Reshaping a nanobody against a formyltransferase family protein

A phenylalanine on a strand of the target, neighbored by an arginine and a second phenylalanine, is the landmark of this site. The target is a formyltransferase family protein from Actinomycetes, possibly a single domain of it, and the binder is a nanobody. All structures and changes in binding here come from a computational model rather than from measurement.

Target: MRIVFLGYGEIGATVLGPLAERHEVTMVVTHEPAYAGLREQHVVTLAEKLGLPFRFARRADEPQVLPVLREAAPEVLVSANWRTRLPESVLNIPTRYPVNVHDALLPAYAGFGSVNWSIRNGESRIGR

Starting nanobody: EVQLVESGGGLVQAGGSLRLSCVASGITISTRSMAWYRQPPGNERDWVATIQIKFTSYADSVKGRFTVSRDNAKNTLYLQMNSLEPEDTATYYCWDYRDQIWGQGTLVTVSS

Predicted structure:
Amino acid sequence: MRIVFLGYGEIGATVLGPLAERHEVTMVVTHEPAYAGLREQHVVTLAEKLGLPFRFARRADEPQVLPVLREAAPEVLVSANWRTRLPESVLNIPTRYPVNVHDALLPAYAGFGSVNWSIRNGESRIGR
Amino acid sequence: EVQLVESGGGLVQAGGSLRLSCVASGITISTRSMAWYRQPPGNERDWVATIQIKFTSYADSVKGRFTVSRDNAKNTLYLQMNSLEPEDTATYYCWDYRDQIWGQGTLVTVSS
């Protein structure tokens, strides 16, 4: 599957790694390192090691970011430890569905297509 | 082996300018994401700026005053620092995201 990933920190990297092994991750969006210095560079460091394209953003709907997400043409949008609200303009980008991966369920995420998360219903979105 | 060597630090008065250099060996910086960090005395390292192939990003505290750039022919990363303030006093480090390599740092002291 074609995936856009939005995530941050060690939790975000723990989700990104297995996703990139099984799927085509077409864009990684992460927050700027200013939040927690070196401890929170896990996503950008992993994306760079894996040769994945990435962008920094505070919000996924920023004018310079939103077109990049659309051009990535994701089937699925995955969020993990994303720190700002995901508006409907972002959640409607994937052709299949958005998914939020909670840290308490990390071991179960290997079977990504079987995870029953409803980001579209708003209960798991960061910043709400 | 990969090495990053910073230089260009020194004592400067507030309002002044400095350009820091980071010479890389063992890697080609033009194909990598690189960053500048700084460590103020007695504090942890803080992010300053990142340069990617198509994009640059800056911490809010330096935006408009600092510019990150690179010279691919010299395999060198730069940080141009203008309108320096005493709060910019720190040891400045360059960072390679891919191999997670620090340079040794260069000290910048901004006097009032």

Numbering is sequential along each chain, with no antibody scheme. Substitutions are always in the binder, and target residues are marked as such.

At the outset, the binder's CDR2 lies along target F54, R55 and F56. S33 in CDR1 and Y97 and R98 in CDR3 meet target E48 on a helix, while the framework reaches nearby loops. The starting design is the first running best.

The predicted interface for Q52G+Y97R is likely worse than that of the running best. Binder Q52 hydrogen-bonds to the backbone of target F54, and Y97 rests against target V44 and E48. With one side chain gone and the other charged, the model finds no reliable placement.

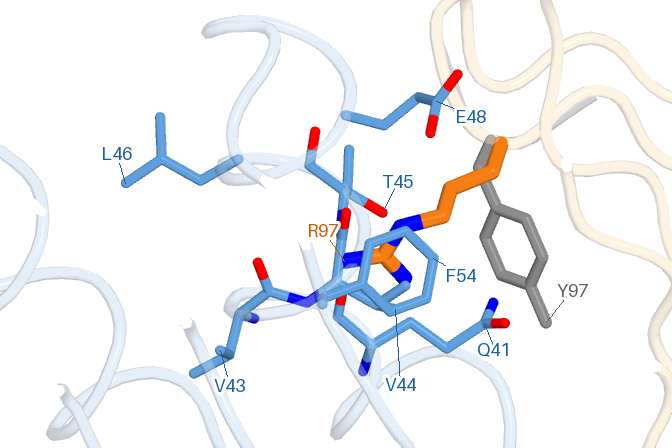
Y97R, overlaid on the earlier pose near target V44, E48 and F54, with the old side chain gray, the new one orange and target residues blue. Dashes in these pictures mark polar contacts in a single prediction; the text goes by what most predictions agree on, which may be fewer bonds.

The T56A+S57D variant, in CDR2, may well bind much more tightly than the running best. Binder S57 only leans on target F56, whereas D57 also hydrogen-bonds to its backbone and forms a salt bridge with target R55, which A56 grazes. Binder F55 gains target M27 and V68, and T50 gains target F54, though Q100 loses target T45. A short carboxylate plausibly suits this spot by pairing with both arginine and backbone. Both substitutions are carried forward.

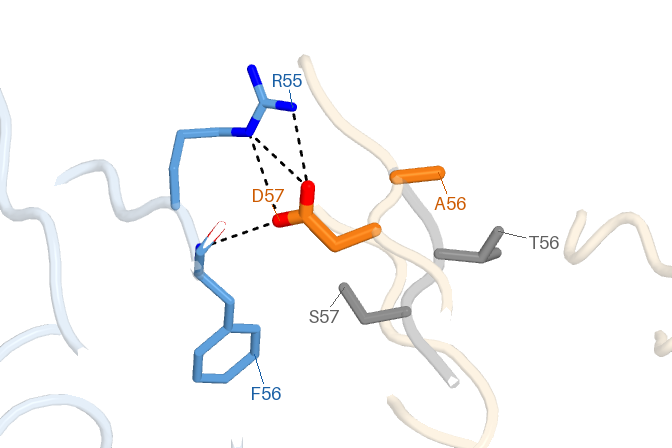
S57D and T56A beside target R55 and F56.

Set against the running best, I29F+M34L is predicted to bind about the same. Neither CDR1 position holds a steady target contact before or after, so these hydrophobic swaps seem to offer the target nothing. They are not kept.

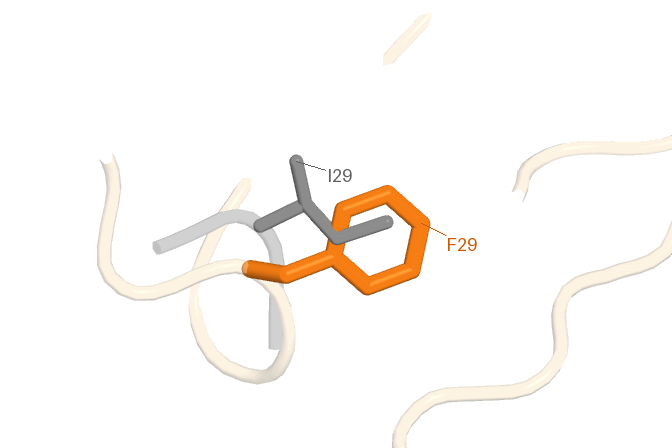
I29F, with no target residue close enough to draw.

For D57Y+Y58G in CDR2, predicted affinity is severely compromised. Tyrosine 57 still lies against target F56 but gives up the salt bridge and backbone hydrogen bond, and binder F55 loses target M27 and V68. Position 58 only brushes target E32 either way. A ring appears to be a poor trade for the carboxylate, though glycine may also loosen the chain.

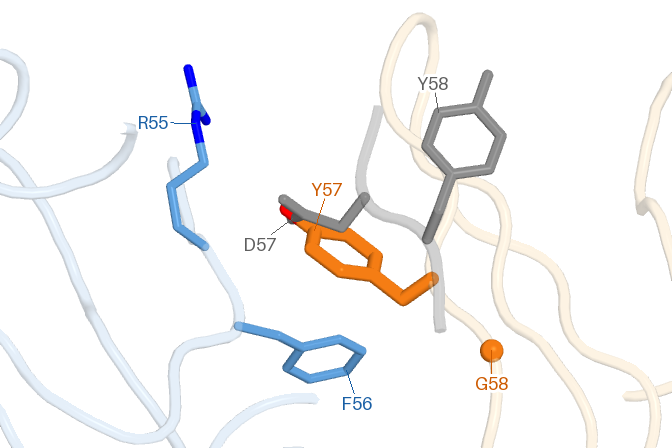
D57Y and Y58G near target R55 and F56.

Engineered into the running best, I29F+I53R roughly preserves modelled binding. Neither the CDR1 phenylalanine nor the CDR2 arginine finds a steady partner, like the isoleucines they replace. Binder R98 loses its salt bridge to target E48 at no evident overall cost. The running best stands.

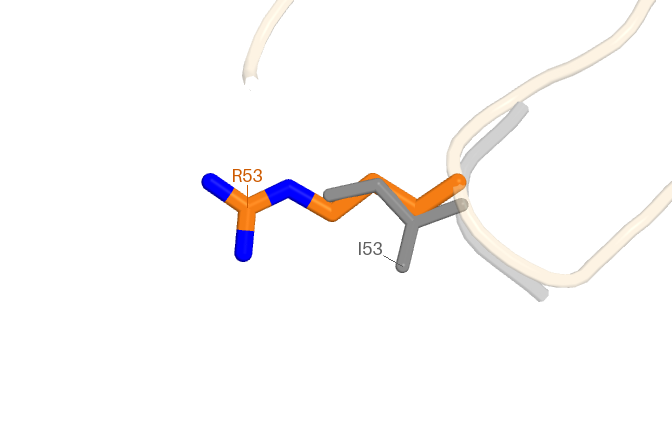
I53R, with no target residue within drawing range.

The modelled interface for K54E+D99N is likely far worse than that of the running best. Neither position, in CDR2 and CDR3 respectively, steadily touches the target before or after, yet binder F55 comes away from target M27 and V68. Reversing the charge next door might disturb the loop, but direct contacts do not explain the loss.

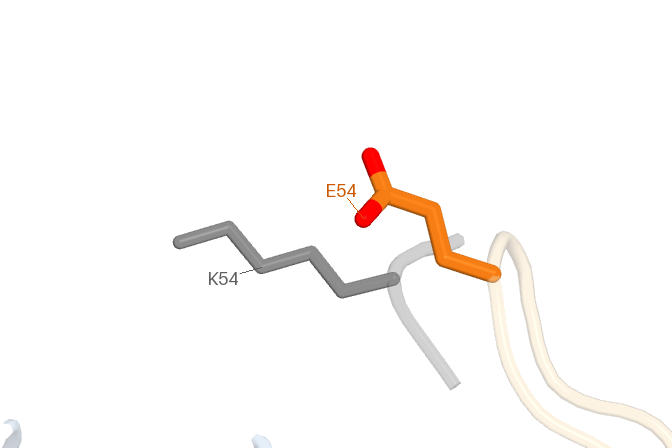
K54E, with no target residue near enough to show.

The Y58K+R98P variant is expected to bind far less tightly than the running best. Binder Y58 merely skims target E32, but R98 forms a salt bridge with target E48. Proline removes that charge and constrains the CDR3 backbone, which may be why no dependable complex emerges, although the lysine could contribute.

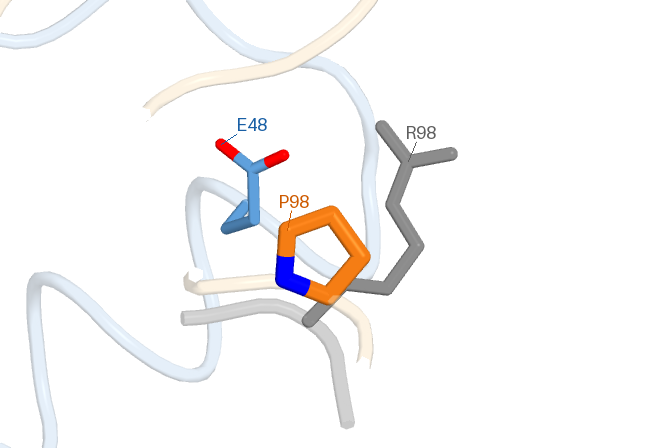
R98P beside target E48.

Compared with the running best, Q52A+Y58Q in CDR2 binds much more weakly in the model. Alanine cannot reproduce the hydrogen bond from binder Q52 to the backbone of target F54, and glutamine replaces a ring at the rim. The placement becomes uncertain, as it does with glycine at 52, suggesting that Q52 helps anchor the loop.

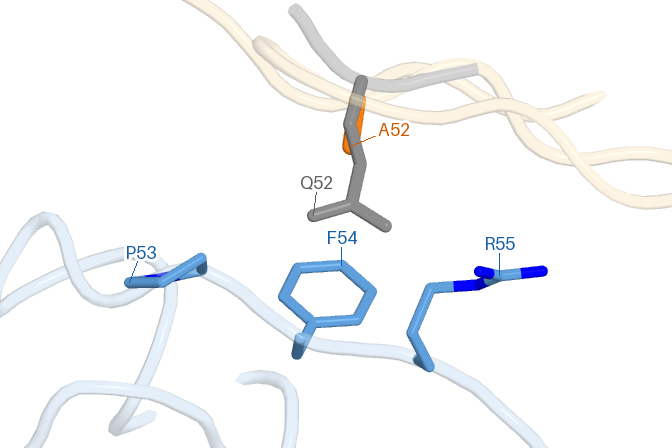
Q52A, overlaid on the earlier pose by target P53, F54 and R55.

Predicted affinity for R32Y+T50V+F55W+Y58L drops steeply. Binder R32 and Y58 are peripheral, but T50 sits against target F54 and F56, and binder F55 fits among target M27, R55 and V68. Valine removes a hydroxyl and tryptophan demands more room. With four changes and no trustworthy pose, the cause cannot be assigned.

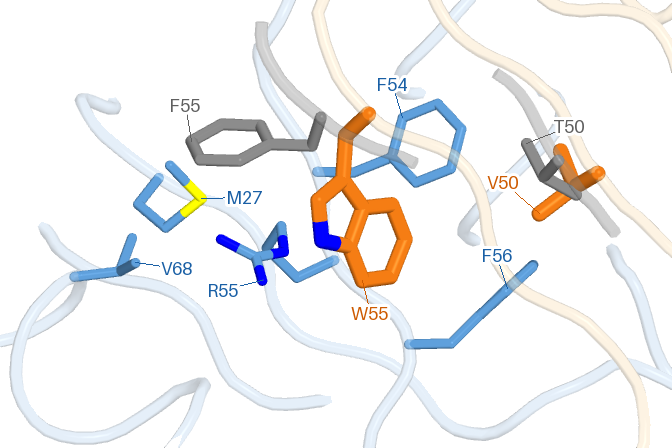
F55W and T50V among target M27, F54, R55, F56 and V68.

Built into the running best, F55G+D57Y greatly loosens predicted binding. Glycine abandons the hydrophobic patch at target M27 and V68. Tyrosine lies on target R55 and F56 without the aspartate's polar bonds. Binder W95 and Q100 pick up target Q41 and T45, apparently too little to repay what CDR2 loses.

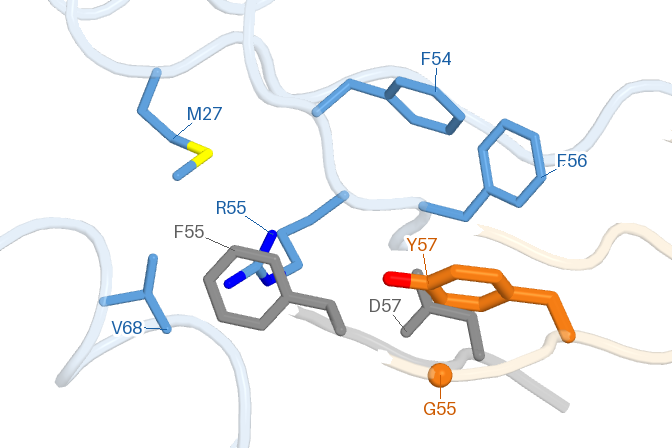
D57Y and F55G facing target M27, R55, F56 and V68.

The computed interface for R32L+S33T in CDR1 is likely much poorer than that of the running best. Binder R32 hardly reaches target E48, whereas S33 hydrogen-bonds to it through backbone and side chain while touching target F54. The variant has no convincing pose. Threonine's extra methyl may crowd this spot, though leucine's part is not separated.

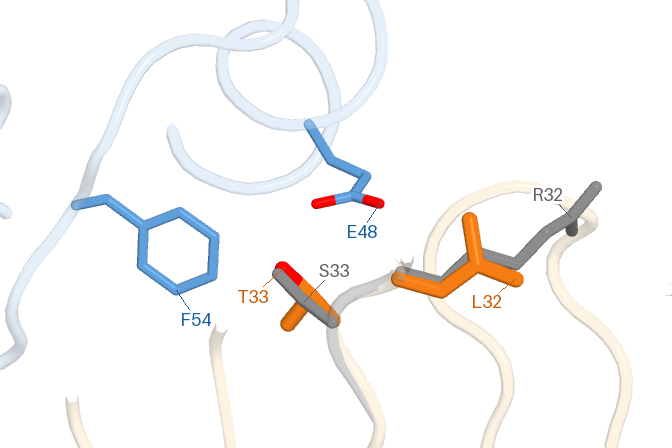
S33T and R32L, overlaid on the earlier pose near target E48 and F54.

The I53R+K54G+A56T+D57S variant may well bind far less tightly than the running best. It restores the starting residues at CDR2 positions 56 and 57, while 53 and 54 stay out of steady contact. Serine only grazes target F56, the salt bridge to target R55 disappears, and binder T50 and F55 surrender their added packing. This again points to the aspartate as a support for the loop.

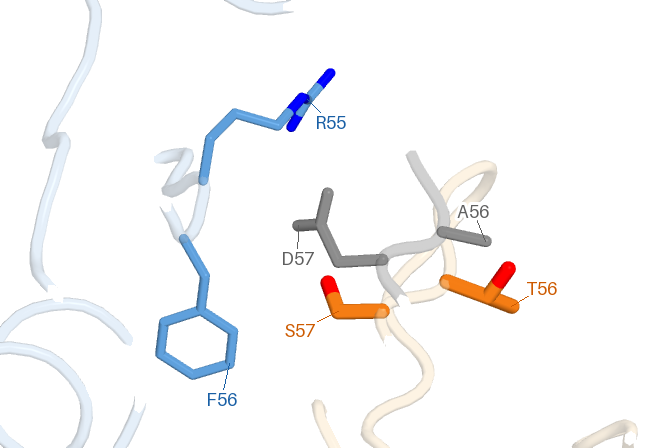
D57S and A56T beside target R55 and F56.

Against the running best, R32H+M34L+I53R+D99N is predicted to bind tighter. Binder R53 now hydrogen-bonds to the backbone of target G51 and rests on target P53, while binder Q52 adds a hydrogen bond to the backbone of target L52 and also meets target P53. H32, like the arginine before it, skims target E48, and L34 and N99 have no steady partner. Exposed loop backbone suits long hydrogen-bond donors, but I53R makes no such contact in the earlier variants, so it probably depends on its companions. All four are carried forward.

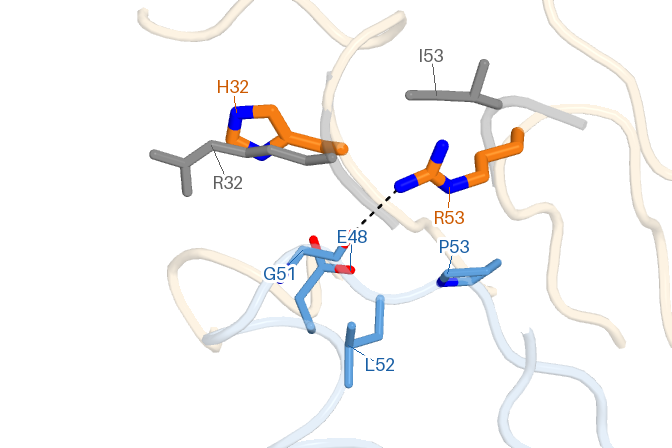
I53R and R32H near target E48, G51, L52 and P53.

For R53L+D57N, expected affinity is badly compromised. Leucine's side chain cannot hydrogen-bond to target G51, and asparagine keeps the aspartate's shape but lacks the charge that pairs with target R55. With polar links altered at two points along CDR2, the model cannot settle on a pose.

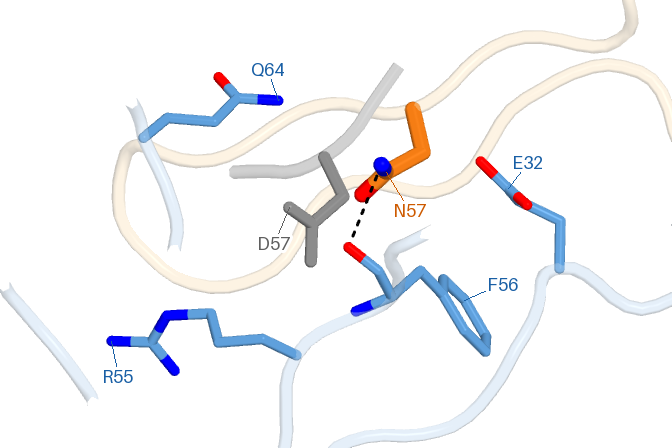
D57N near target R55 and F56.

Introduced into the running best, D57F+Y97N sharply weakens computed binding. Phenylalanine offers neither of the polar bonds that binder D57 makes with target R55 and F56, and asparagine is a small, polar replacement for the CDR3 ring covering target V44 and E48. No reliable arrangement is found, and either change could be responsible.

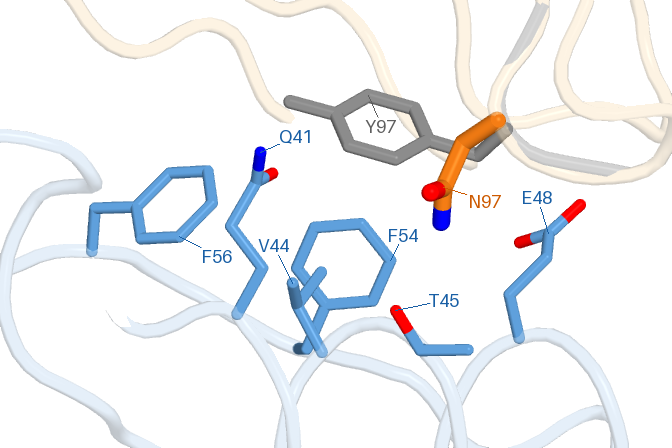
Y97N, overlaid on the earlier pose near target V44, T45 and E48.

The predicted interface for Q52I+R98G is likely far inferior to that of the running best. Isoleucine lacks the amide with which binder Q52 holds the backbone of target L52 and F54, and glycine deletes the CDR3 salt bridge to target E48. The pose is unresolved, consistent with these polar groups helping to position the nanobody.

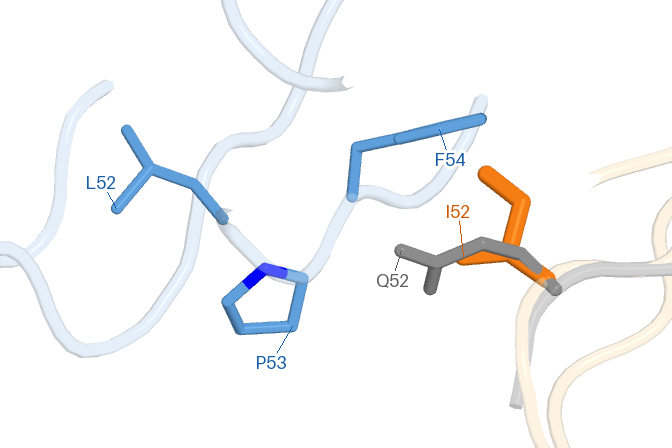
Q52I, overlaid on the earlier pose by target L52, P53 and F54.

The T50W+A56Q+D57W+R98D variant is expected to bind much less tightly than the running best. Two tryptophans replace small CDR2 residues lying against target F56, glutamine enlarges a position that just reaches target R55, and aspartate replaces the positive partner of target E48. Crowding and repulsion are both plausible, but no credible pose is available to show either.

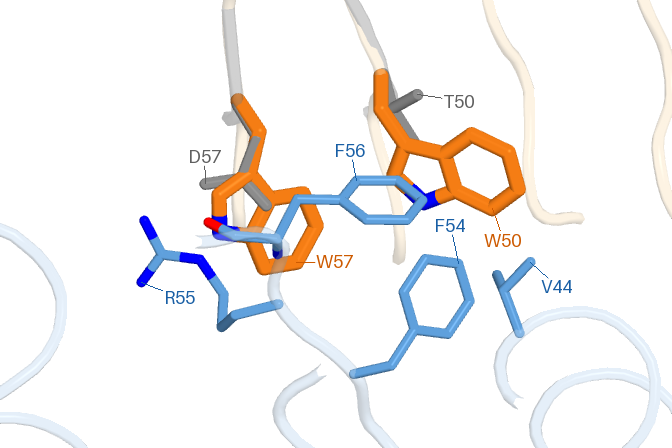
D57W and T50W, overlaid on the earlier pose against target F54, R55 and F56.

Relative to the running best, S33D+F55P+A56G+Y97R binds far more weakly in the model. It puts an acid where binder S33 bonds to target E48, removes the rings that cover target M27, V68 and V44, and changes CDR2 flexibility with proline and glycine. The placement is too uncertain to separate these effects.

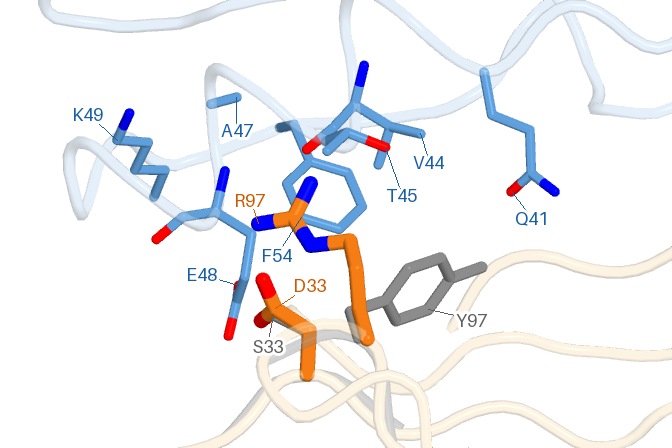
Y97R and S33D, overlaid on the earlier pose near target V44, E48 and F54.

Predicted affinity for S33A+Q100G is reduced. In CDR1, alanine keeps the backbone hydrogen bond to target E48 and the packing on target F54, but loses the hydroxyl's bond. In CDR3, glycine gives up only a glancing touch on target T45. The missing hydroxyl is the likelier cause, and the running best is retained.

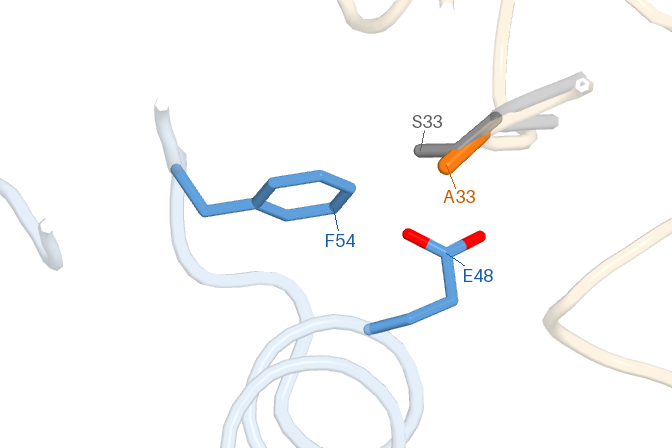
S33A beside target E48 and F54.

The overall best design carries T56A+S57D together with R32H+M34L+I53R+D99N. It is predicted to bind far better than the starting nanobody, with moderate confidence in the modelled interface.

Final nanobody: EVQLVESGGGLVQAGGSLRLSCVASGITISTHSLAWYRQPPGNERDWVATIQRKFADYADSVKGRFTVSRDNAKNTLYLQMNSLEPEDTATYYCWDYRNQIWGQGTLVTVSS

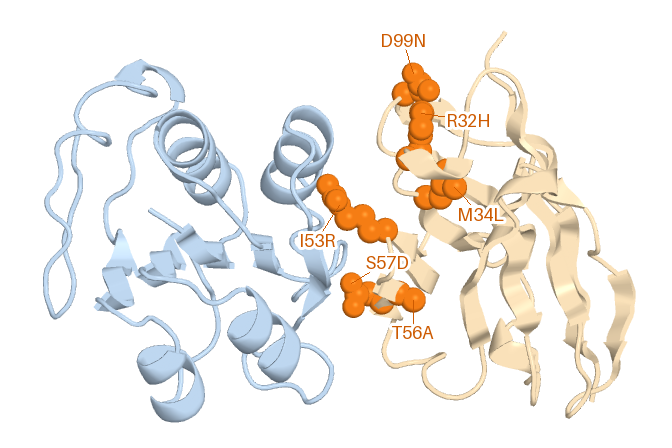
The final complex, with the target pale blue, the binder pale orange and side chains that differ from the start as orange spheres.

The predictions favor a CDR2 that combines backbone hydrogen bonds with close packing along the target's strand. They favor aspartate at binder 57 for target R55 and the backbone of F56, phenylalanine at binder 55 for target M27 and V68, and a compact threonine at binder 50 against target F54 and F56. Long hydrogen-bond donors, binder Q52 and, in the right company, R53, suit the target's backbone from G51 to F54. On the target's helix, E48 is best served by a small hydroxyl at binder 33 and a positive charge at 98, with a ring at 97 over target V44. The unchanged framework adds salt bridges from binder E44 and D46 to target R39 and from binder D60 to target R58, while binder W47 covers target E32, P33 and F56.

The predictions disfavor neutral or bulky residues at binder 57, loss of the amide at 52 or the rings at 55 and 97, and acids facing target E48. Because every variant combines substitutions, these preferences remain inferences from patterns across the series.